User: What is the target, and where does the binder sit?

Model: It is the C-terminal domain of a Paenibacillus beta-galactosidase. A nanobody is modelled against a patch of strands and loops that mixes hydrophobic and charged side chains. All structures and binding outcomes here are computed, not measured.

User: Here are the sequences, each numbered sequentially, with no antibody numbering scheme.

Target: MQSRLPAGVTAQLRTDGDSDYVFLLNFSGAVARVELDQNGYVDVESGKVVTGQVELPVNGAYILRRNANTVQK

Starting nanobody: QVQLVESGGGSAQPGGSLRLSCAVSGSISNILFMGWFRQAPGKQRELVARINSDNGGTNYADSVKGRFTISRDNGWNTVYLQSNSLKPEDSAVYYCNVFRADIEGVSLRNYWGQGTQVTVSS

The two are predicted to dock like this:
């Protein structure tokens, strides 16, 4: 068994077929910054577009929505 | 670093089958999904099929449901696309894709193979 994220940061993905929801959770004990790929992401809680990176406070979480059927790169 | 190598493309008759394989090497931890996209000339790259790494759930484009099956080995080193009942509209370059949360730098990244051509005669 080996960890591949910084200690205490997790990422999971769920989809409804049209949108992907990326769940980021930070139990690391410190502020964590997660770089996003070039897909368009919306923070589900605030409704705001997010790009570049998101900053997770200690014990914080984001649910980021993106289009499931179109992937830039 | 993730490297993807597709194989199994080629020519088929309508109604035929092809099995595409994608060998995944490098840093394979924290993969969120693995899958296949395709791109026909003059069109955007579109999802064909993918499999969620943590629960094994699958998602298919409507145009391939019931005909294509995605699967993977236990180690996530290889993902497969069994493509049955092929139609001329399935002709495209098929790309293997991995979406991963990279440990170094804590980033969400897409990785793509070089593509393998599938051609179904009309």
């Amino acid at each position: 068994m080996q960890s591949r994220l910084p200690a205490g940061v997790t990422a999971q993905l769920r989809t409804d077929g049209d949108s992907d929801y990326v769940f980021l959770l930070n139990f690391s004990g410190a502020v964590a910054r997660v770089e996003l790929d070039q897909n368009g992401y919306v923070d589900v809680e605030s409704g705001k577009v997010v790009t570049g990176q998101v900053e997770l406070p200690v014990n914080g979480a984001y649910i980021l929505r993106r289009n499931a059927n179109t992937v830039q790169k | 670093q993730v490297q993807l190598v597709e194989s199994g493309g080629g020519s088929a008759q309508p109604g035929g089958s092809l099995r595409l394989s994608c060998a995944v090497s490098g840093s394979i931890s924290n993969i969120l999904f693995m899958g296949w996209f395709r791109q026909a000339p003059g069109k955007q790259r579109e999802l064909v099929a993918r499999i969620n790494s943590d629960n094994g759930g699958t998602n298919y484009a409507d145009s391939v449901k019931g005909r294509f099956t995605i699967s993977r080995d236990n180690g996530w080193n290889t993902v497969y696309l069994q493509s049955n009942s092929l139609k001329p509209e399935d002709s495209a370059v098929y790309y293997c894709n991995v979406f991963r949360a990279d440990i170094e730098g804590v980033s969400l990244r897409n990785y793509w193979g070089q593509g393998t051509q599938v051609t179904v005669s009309s």

With the best design so far as the template each time, would L108F be worth keeping?

Model: No, predicted binding declines. Binder L108, in CDR3, makes backbone hydrogen bonds with target E35 and D37. The variant has no reliable pose. Phenylalanine has the same backbone groups, so its ring may be what fits poorly.

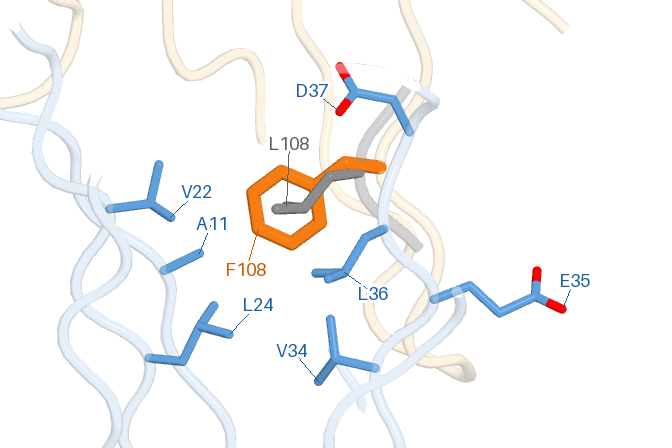
L108F near target V22, L24 and L36, with the old side chain gray, the new one orange and the target blue. Each close-up shows one of several predicted models, with close polar atoms joined by dashes; the text follows the consensus of the predictions, so the two can differ.

User: Is binding enhanced by D102G/G105S/L108I?

Model: No, it is predicted to diminish. In CDR3, D102 only grazes target L5, and G105 target E35. Isoleucine branches close to the backbone and might disturb the hydrogen bonds at 108, but no dependable pose emerges, and the substitutions cannot be separated.

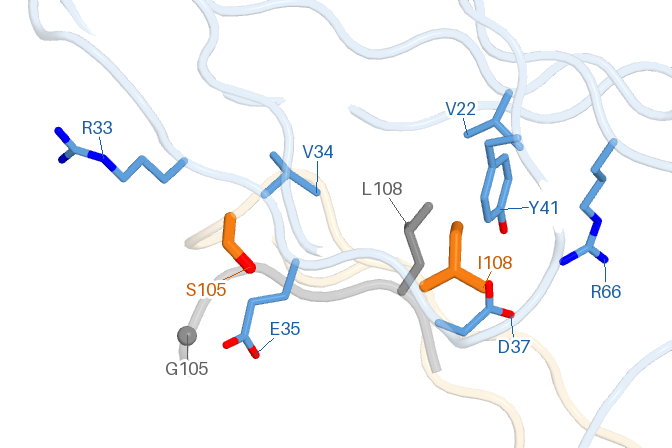
L108I and G105S near target V34, E35 and D37.

User: Could N30E/V106F/R109H cost the binder some grip?

Model: Yes, the modelled grip loosens. N30, in CDR1, hydrogen-bonds to the backbone of target R4. V106 rests on target P6 and V34 and pairs backbones with E35, while R109 has no steady partner. The variant's placement is uncertain, leaving the cause open.

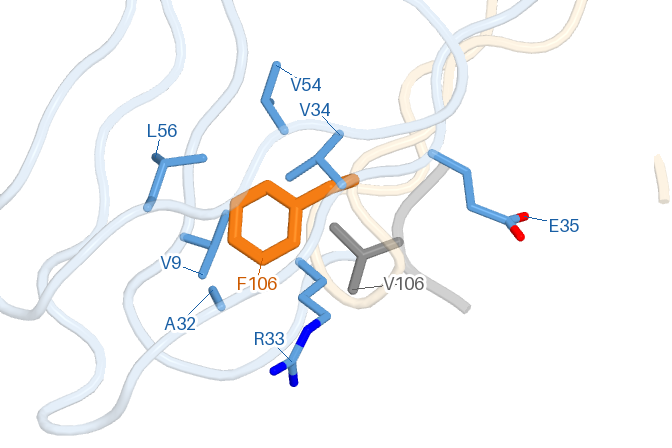
V106F near target R33, V34 and E35.

User: Would S29A/L108F be worth adopting?

Model: No, computed binding declines, again without a reliable pose. S29, in CDR1, has no lasting target contact, and replacing it does not rescue L108F.

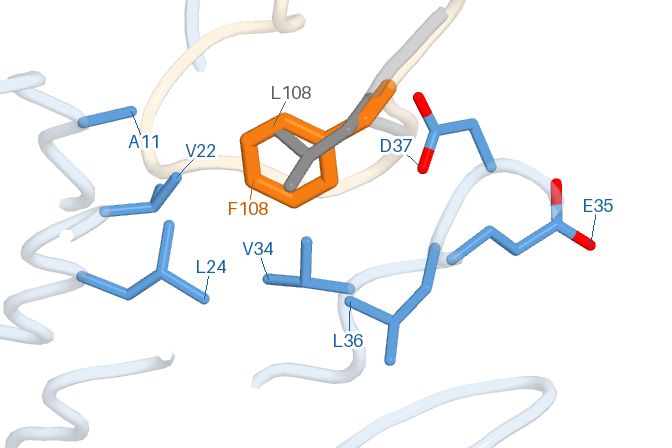
L108F near target V34, E35 and D37.

User: Does N110D enhance binding?

Model: Yes, it is predicted to, and this becomes the template. N110, in CDR3, hydrogen-bonds to target D37. Aspartate makes a backbone hydrogen bond there and adds a salt bridge to target R66, which apparently outweighs the like charge of D37 nearby. Binder F99 and L108 also gain packing on target V22, and L108 on L36.

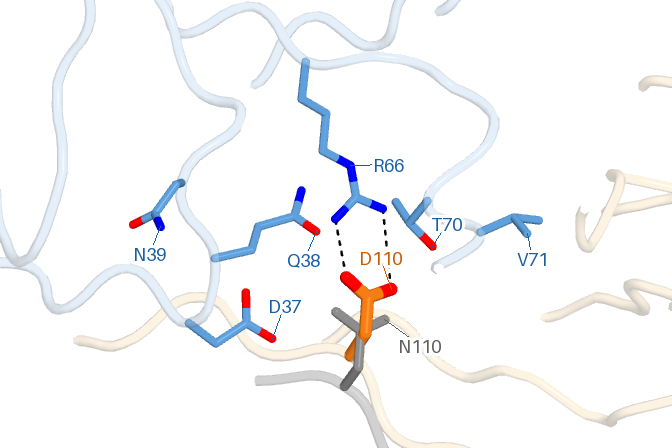
N110D near target D37 and R66.

User: Could R50Y/D54V weaken the grip?

Model: Yes, the predicted grip loosens greatly, and no trustworthy pose remains. In CDR2, R50 hydrogen-bonds to target T15 and forms a salt bridge with D20, while D54 only brushes target Q12 in this template. Tyrosine cannot supply that bridge, a plausible but unisolated cause.

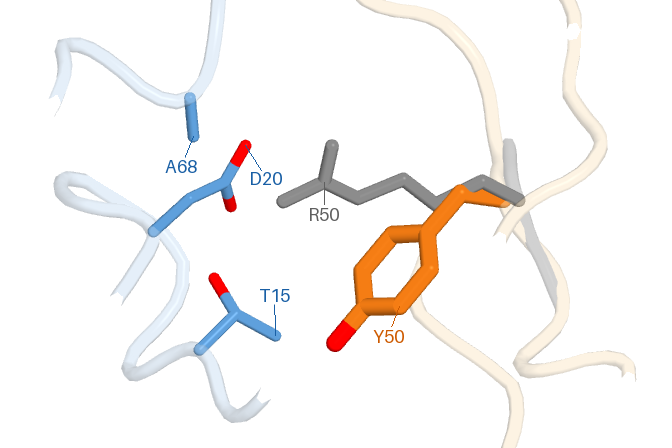
R50Y near target T15 and D20.

User: Is L32S/S107Y worth keeping?

Model: No, predicted binding falls sharply. L32, in CDR1, lies against target A11 and L13, and S107 against target E35. Serine gives up hydrophobic surface, while tyrosine adds bulk between residues that pair with the target's backbone. With no settled pose, either could be responsible.

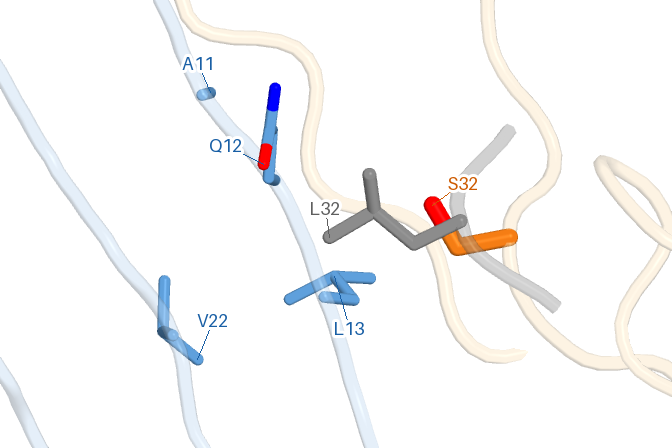
L32S near target A11 and L13.

User: Is binding enhanced by L108Y?

Model: No, it is predicted to be much diminished, with no reliable pose. The template's leucine nestles against target V22, L36 and Y41. Together with L108F, this suggests that the hydrophobic patch has little room for an aromatic ring.

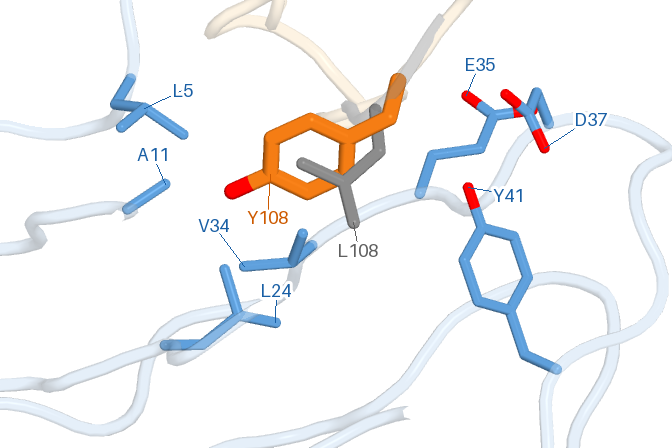
L108Y near target L24, V34 and Y41.

User: Could F33V/V106S/S107G cost some grip?

Model: No, the modelled grip tightens, making this the template. In CDR1, valine keeps the contact F33 makes with target L13. Positions 106 and 107 now only skim the target, giving up their packing and the backbone bond from 106 to target E35. Binder R50 also loses its bond to target T15. In exchange, binder I103 and L108 reach target V34, and D110 hydrogen-bonds to target N39. CDR3 may settle differently, but no single substitution can take the credit.

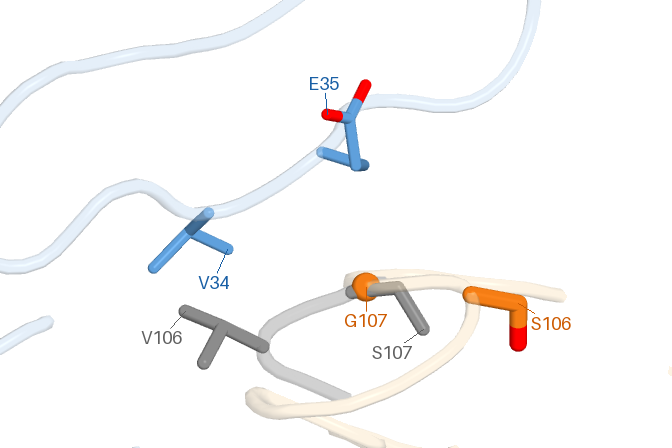
V106S and S107G near target V34 and E35.

User: Would G107S be worth adopting?

Model: No, predicted binding declines. Serine packs against target E35 again, and binder S106 gains a backbone bond to it. However, binder I103 loses target V9 and V34, and binder E104 loses target R4. In this template, those losses seem to outweigh the gains.

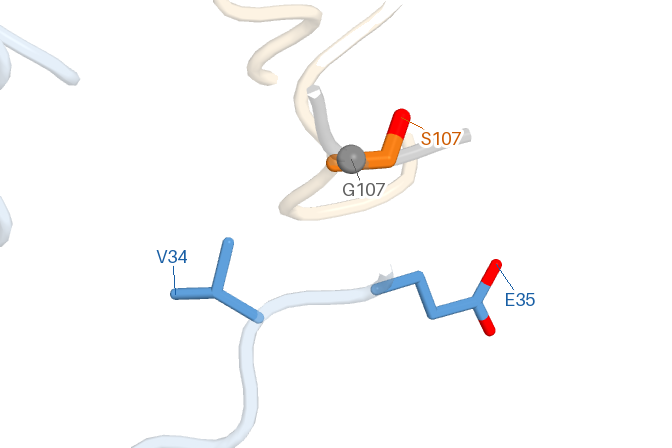
G107S near target V34 and E35.

User: Does L32W/R50N/F99V enhance binding?

Model: No, computed binding is far weaker, and the pose is uncertain. Tryptophan enlarges the side chain facing target A11 and L13, and asparagine removes the charge paired with target D20. Valine shrinks F99, the CDR3 ring lying on target L13, V22 and R66. Any of these could matter.

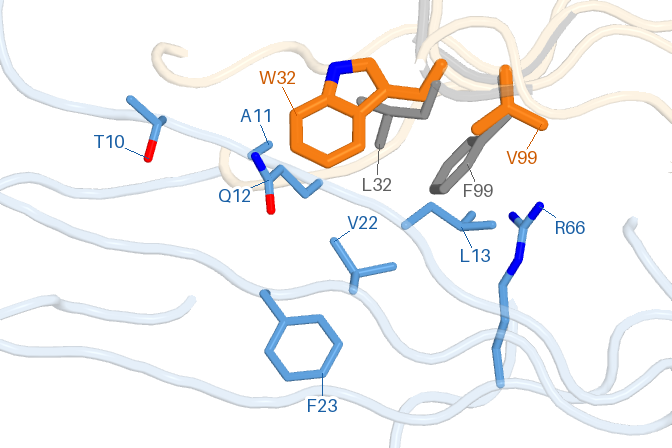
L32W and F99V near target A11, L13, V22 and R66.

User: Could L32V/I103K loosen the grip?

Model: Yes, it is predicted to. Valine still covers target A11 and L13 and adds Q12. Lysine, though, abandons the packing of I103 on target L5, V9 and V34, and only grazes S3 and R4. A charged side chain plausibly suits that hydrophobic surface poorly, although binder N52 also loses its bond to the backbone of target L13.

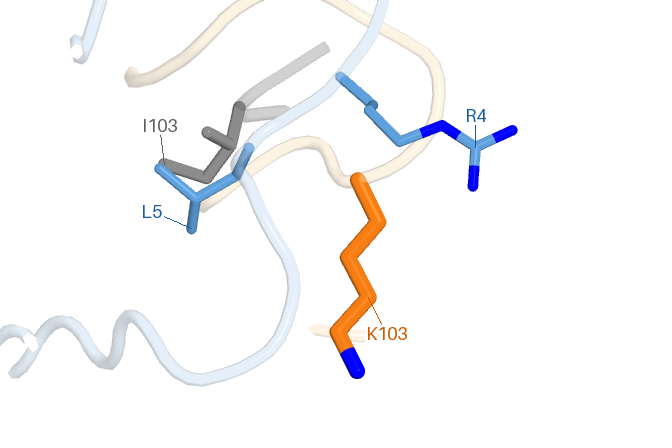
I103K near target R4 and L5.

User: Would R50K/E104Y/R109G be worth keeping?

Model: No, predicted binding drops steeply. Lysine preserves the salt bridge to target D20, and position 109 stays marginal beside target D37. Tyrosine loses the contacts E104 makes with target R4, L5 and P6, and the binder's N52 bond goes too. These contacts do not clearly explain so large a fall.

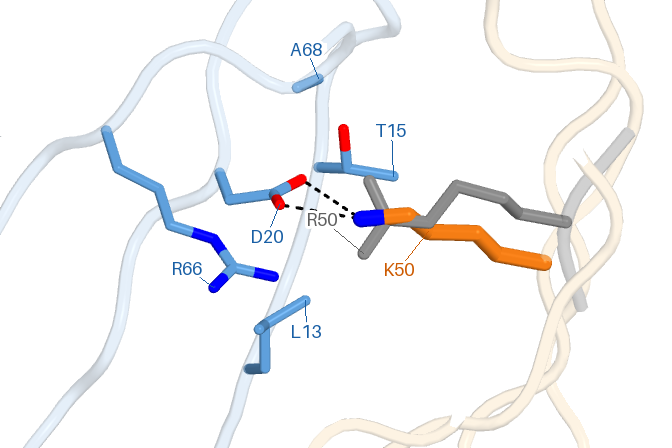
R50K near target T15, D20 and R66.

User: Is binding enhanced by S29D?

Model: No, it is essentially unaltered in the prediction, so the template stays. Serine has no steady contact, and aspartate merely brushes target R4 without forming a salt bridge. Binder E104 loses its contact with that arginine at little apparent cost.

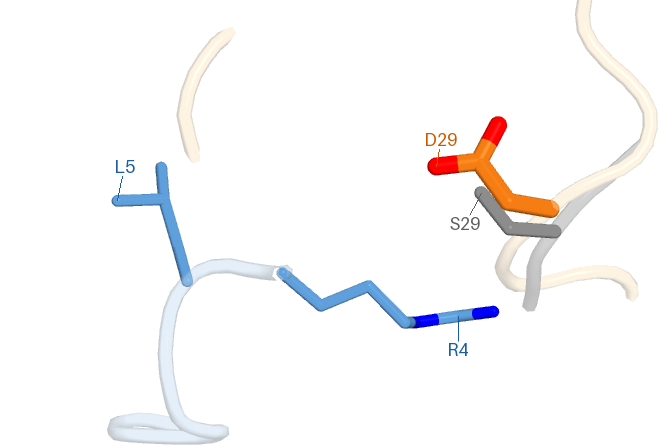
S29D near target R4 and L5.

User: Could F99S/G107T/L108R cost the binder grip?

Model: Yes, the modelled grip loosens severely, with no dependable pose. F99 and L108 together cover target L13, V22, V34 and L36. A small polar residue and a charged one probably suit that surface badly, though threonine at the lightly engaged 107 may also contribute.

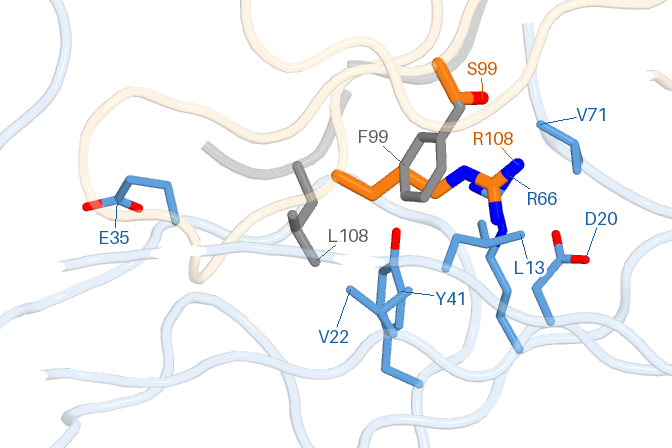
L108R and F99S near target L13, V22 and Y41.

User: Would G105D/G107S be worth adopting?

Model: Yes, predicted binding improves, and this becomes the template. S107 packs on target E35 and binder S106 pairs backbones with it, while I103 loses target V9 and V34, all as with G107S alone. Binder R109 now also rests on target D37, and D110 hydrogen-bonds to target Q38. Since G107S alone fares worse, G105D makes the difference in this pairing. Like the glycine, it hardly touches target E35, so its effect may come through loop shape.

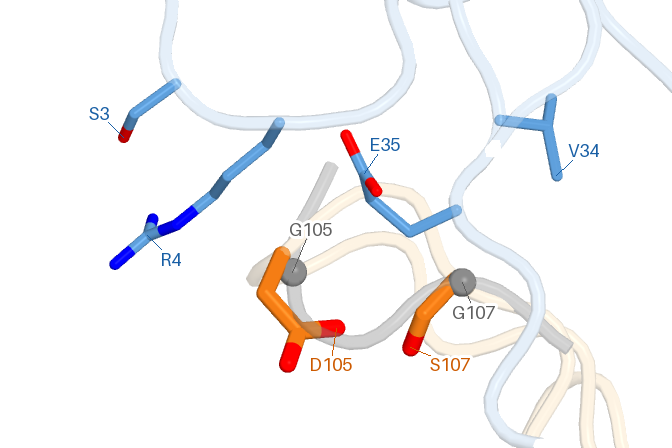
G107S and G105D near target R4, V34 and E35.

User: Does N55G enhance binding?

Model: No, predicted binding is about the same, and the template stays. N55, in CDR2, only skims target R14, and glycine has no steady contact. Binder N52 loses its bond to target L13, and D54 its salt bridge to target R14, suggesting that neither is essential here.

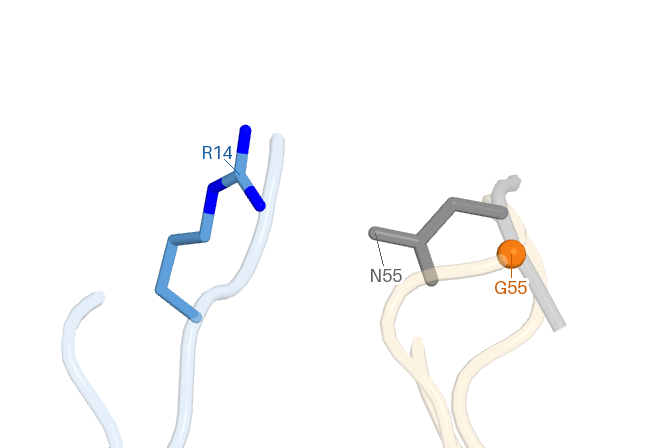
N55G near target R14.

User: Which design is best overall?

Model: The one carrying F33V/G105D/V106S/N110D, with 107 back to serine. It is predicted to bind far better than the start, with a confidently modelled interface.

Final nanobody: QVQLVESGGGSAQPGGSLRLSCAVSGSISNILVMGWFRQAPGKQRELVARINSDNGGTNYADSVKGRFTISRDNGWNTVYLQSNSLKPEDSAVYYCNVFRADIEDSSLRDYWGQGTQVTVSS

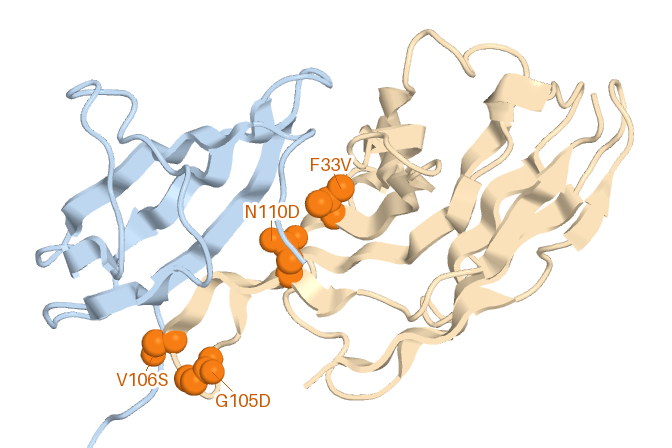
The final complex, with the target pale blue, the binder pale orange and side chains that differ from the start as orange spheres.

User: What does this target want from a binder?

Model: The predictions favor a CDR3 that pairs backbones with target E35 and D37 through positions 106 and 108. They favor leucine at 108, against target V22, L24, V34 and L36, and aspartate at 110, facing target R66. These preferences have support from single substitutions.

Less certainly, because they change only in combinations, they favor hydrophobic L32, V33 and F99 around target L13, I103 against target L5, and R50 opposite target D20. Small residues suit 106 and 107, with serine at 107 favored when aspartate occupies 105. The framework adds contacts through F37 and W112 on target V71, though no variant tests them. Binder positions 29 and 55 tolerate the substitutions tried.

The predictions argue against aromatic rings at 108 and, more tentatively, against putting polar or charged residues on the hydrophobic contacts or removing the positive charge at 50.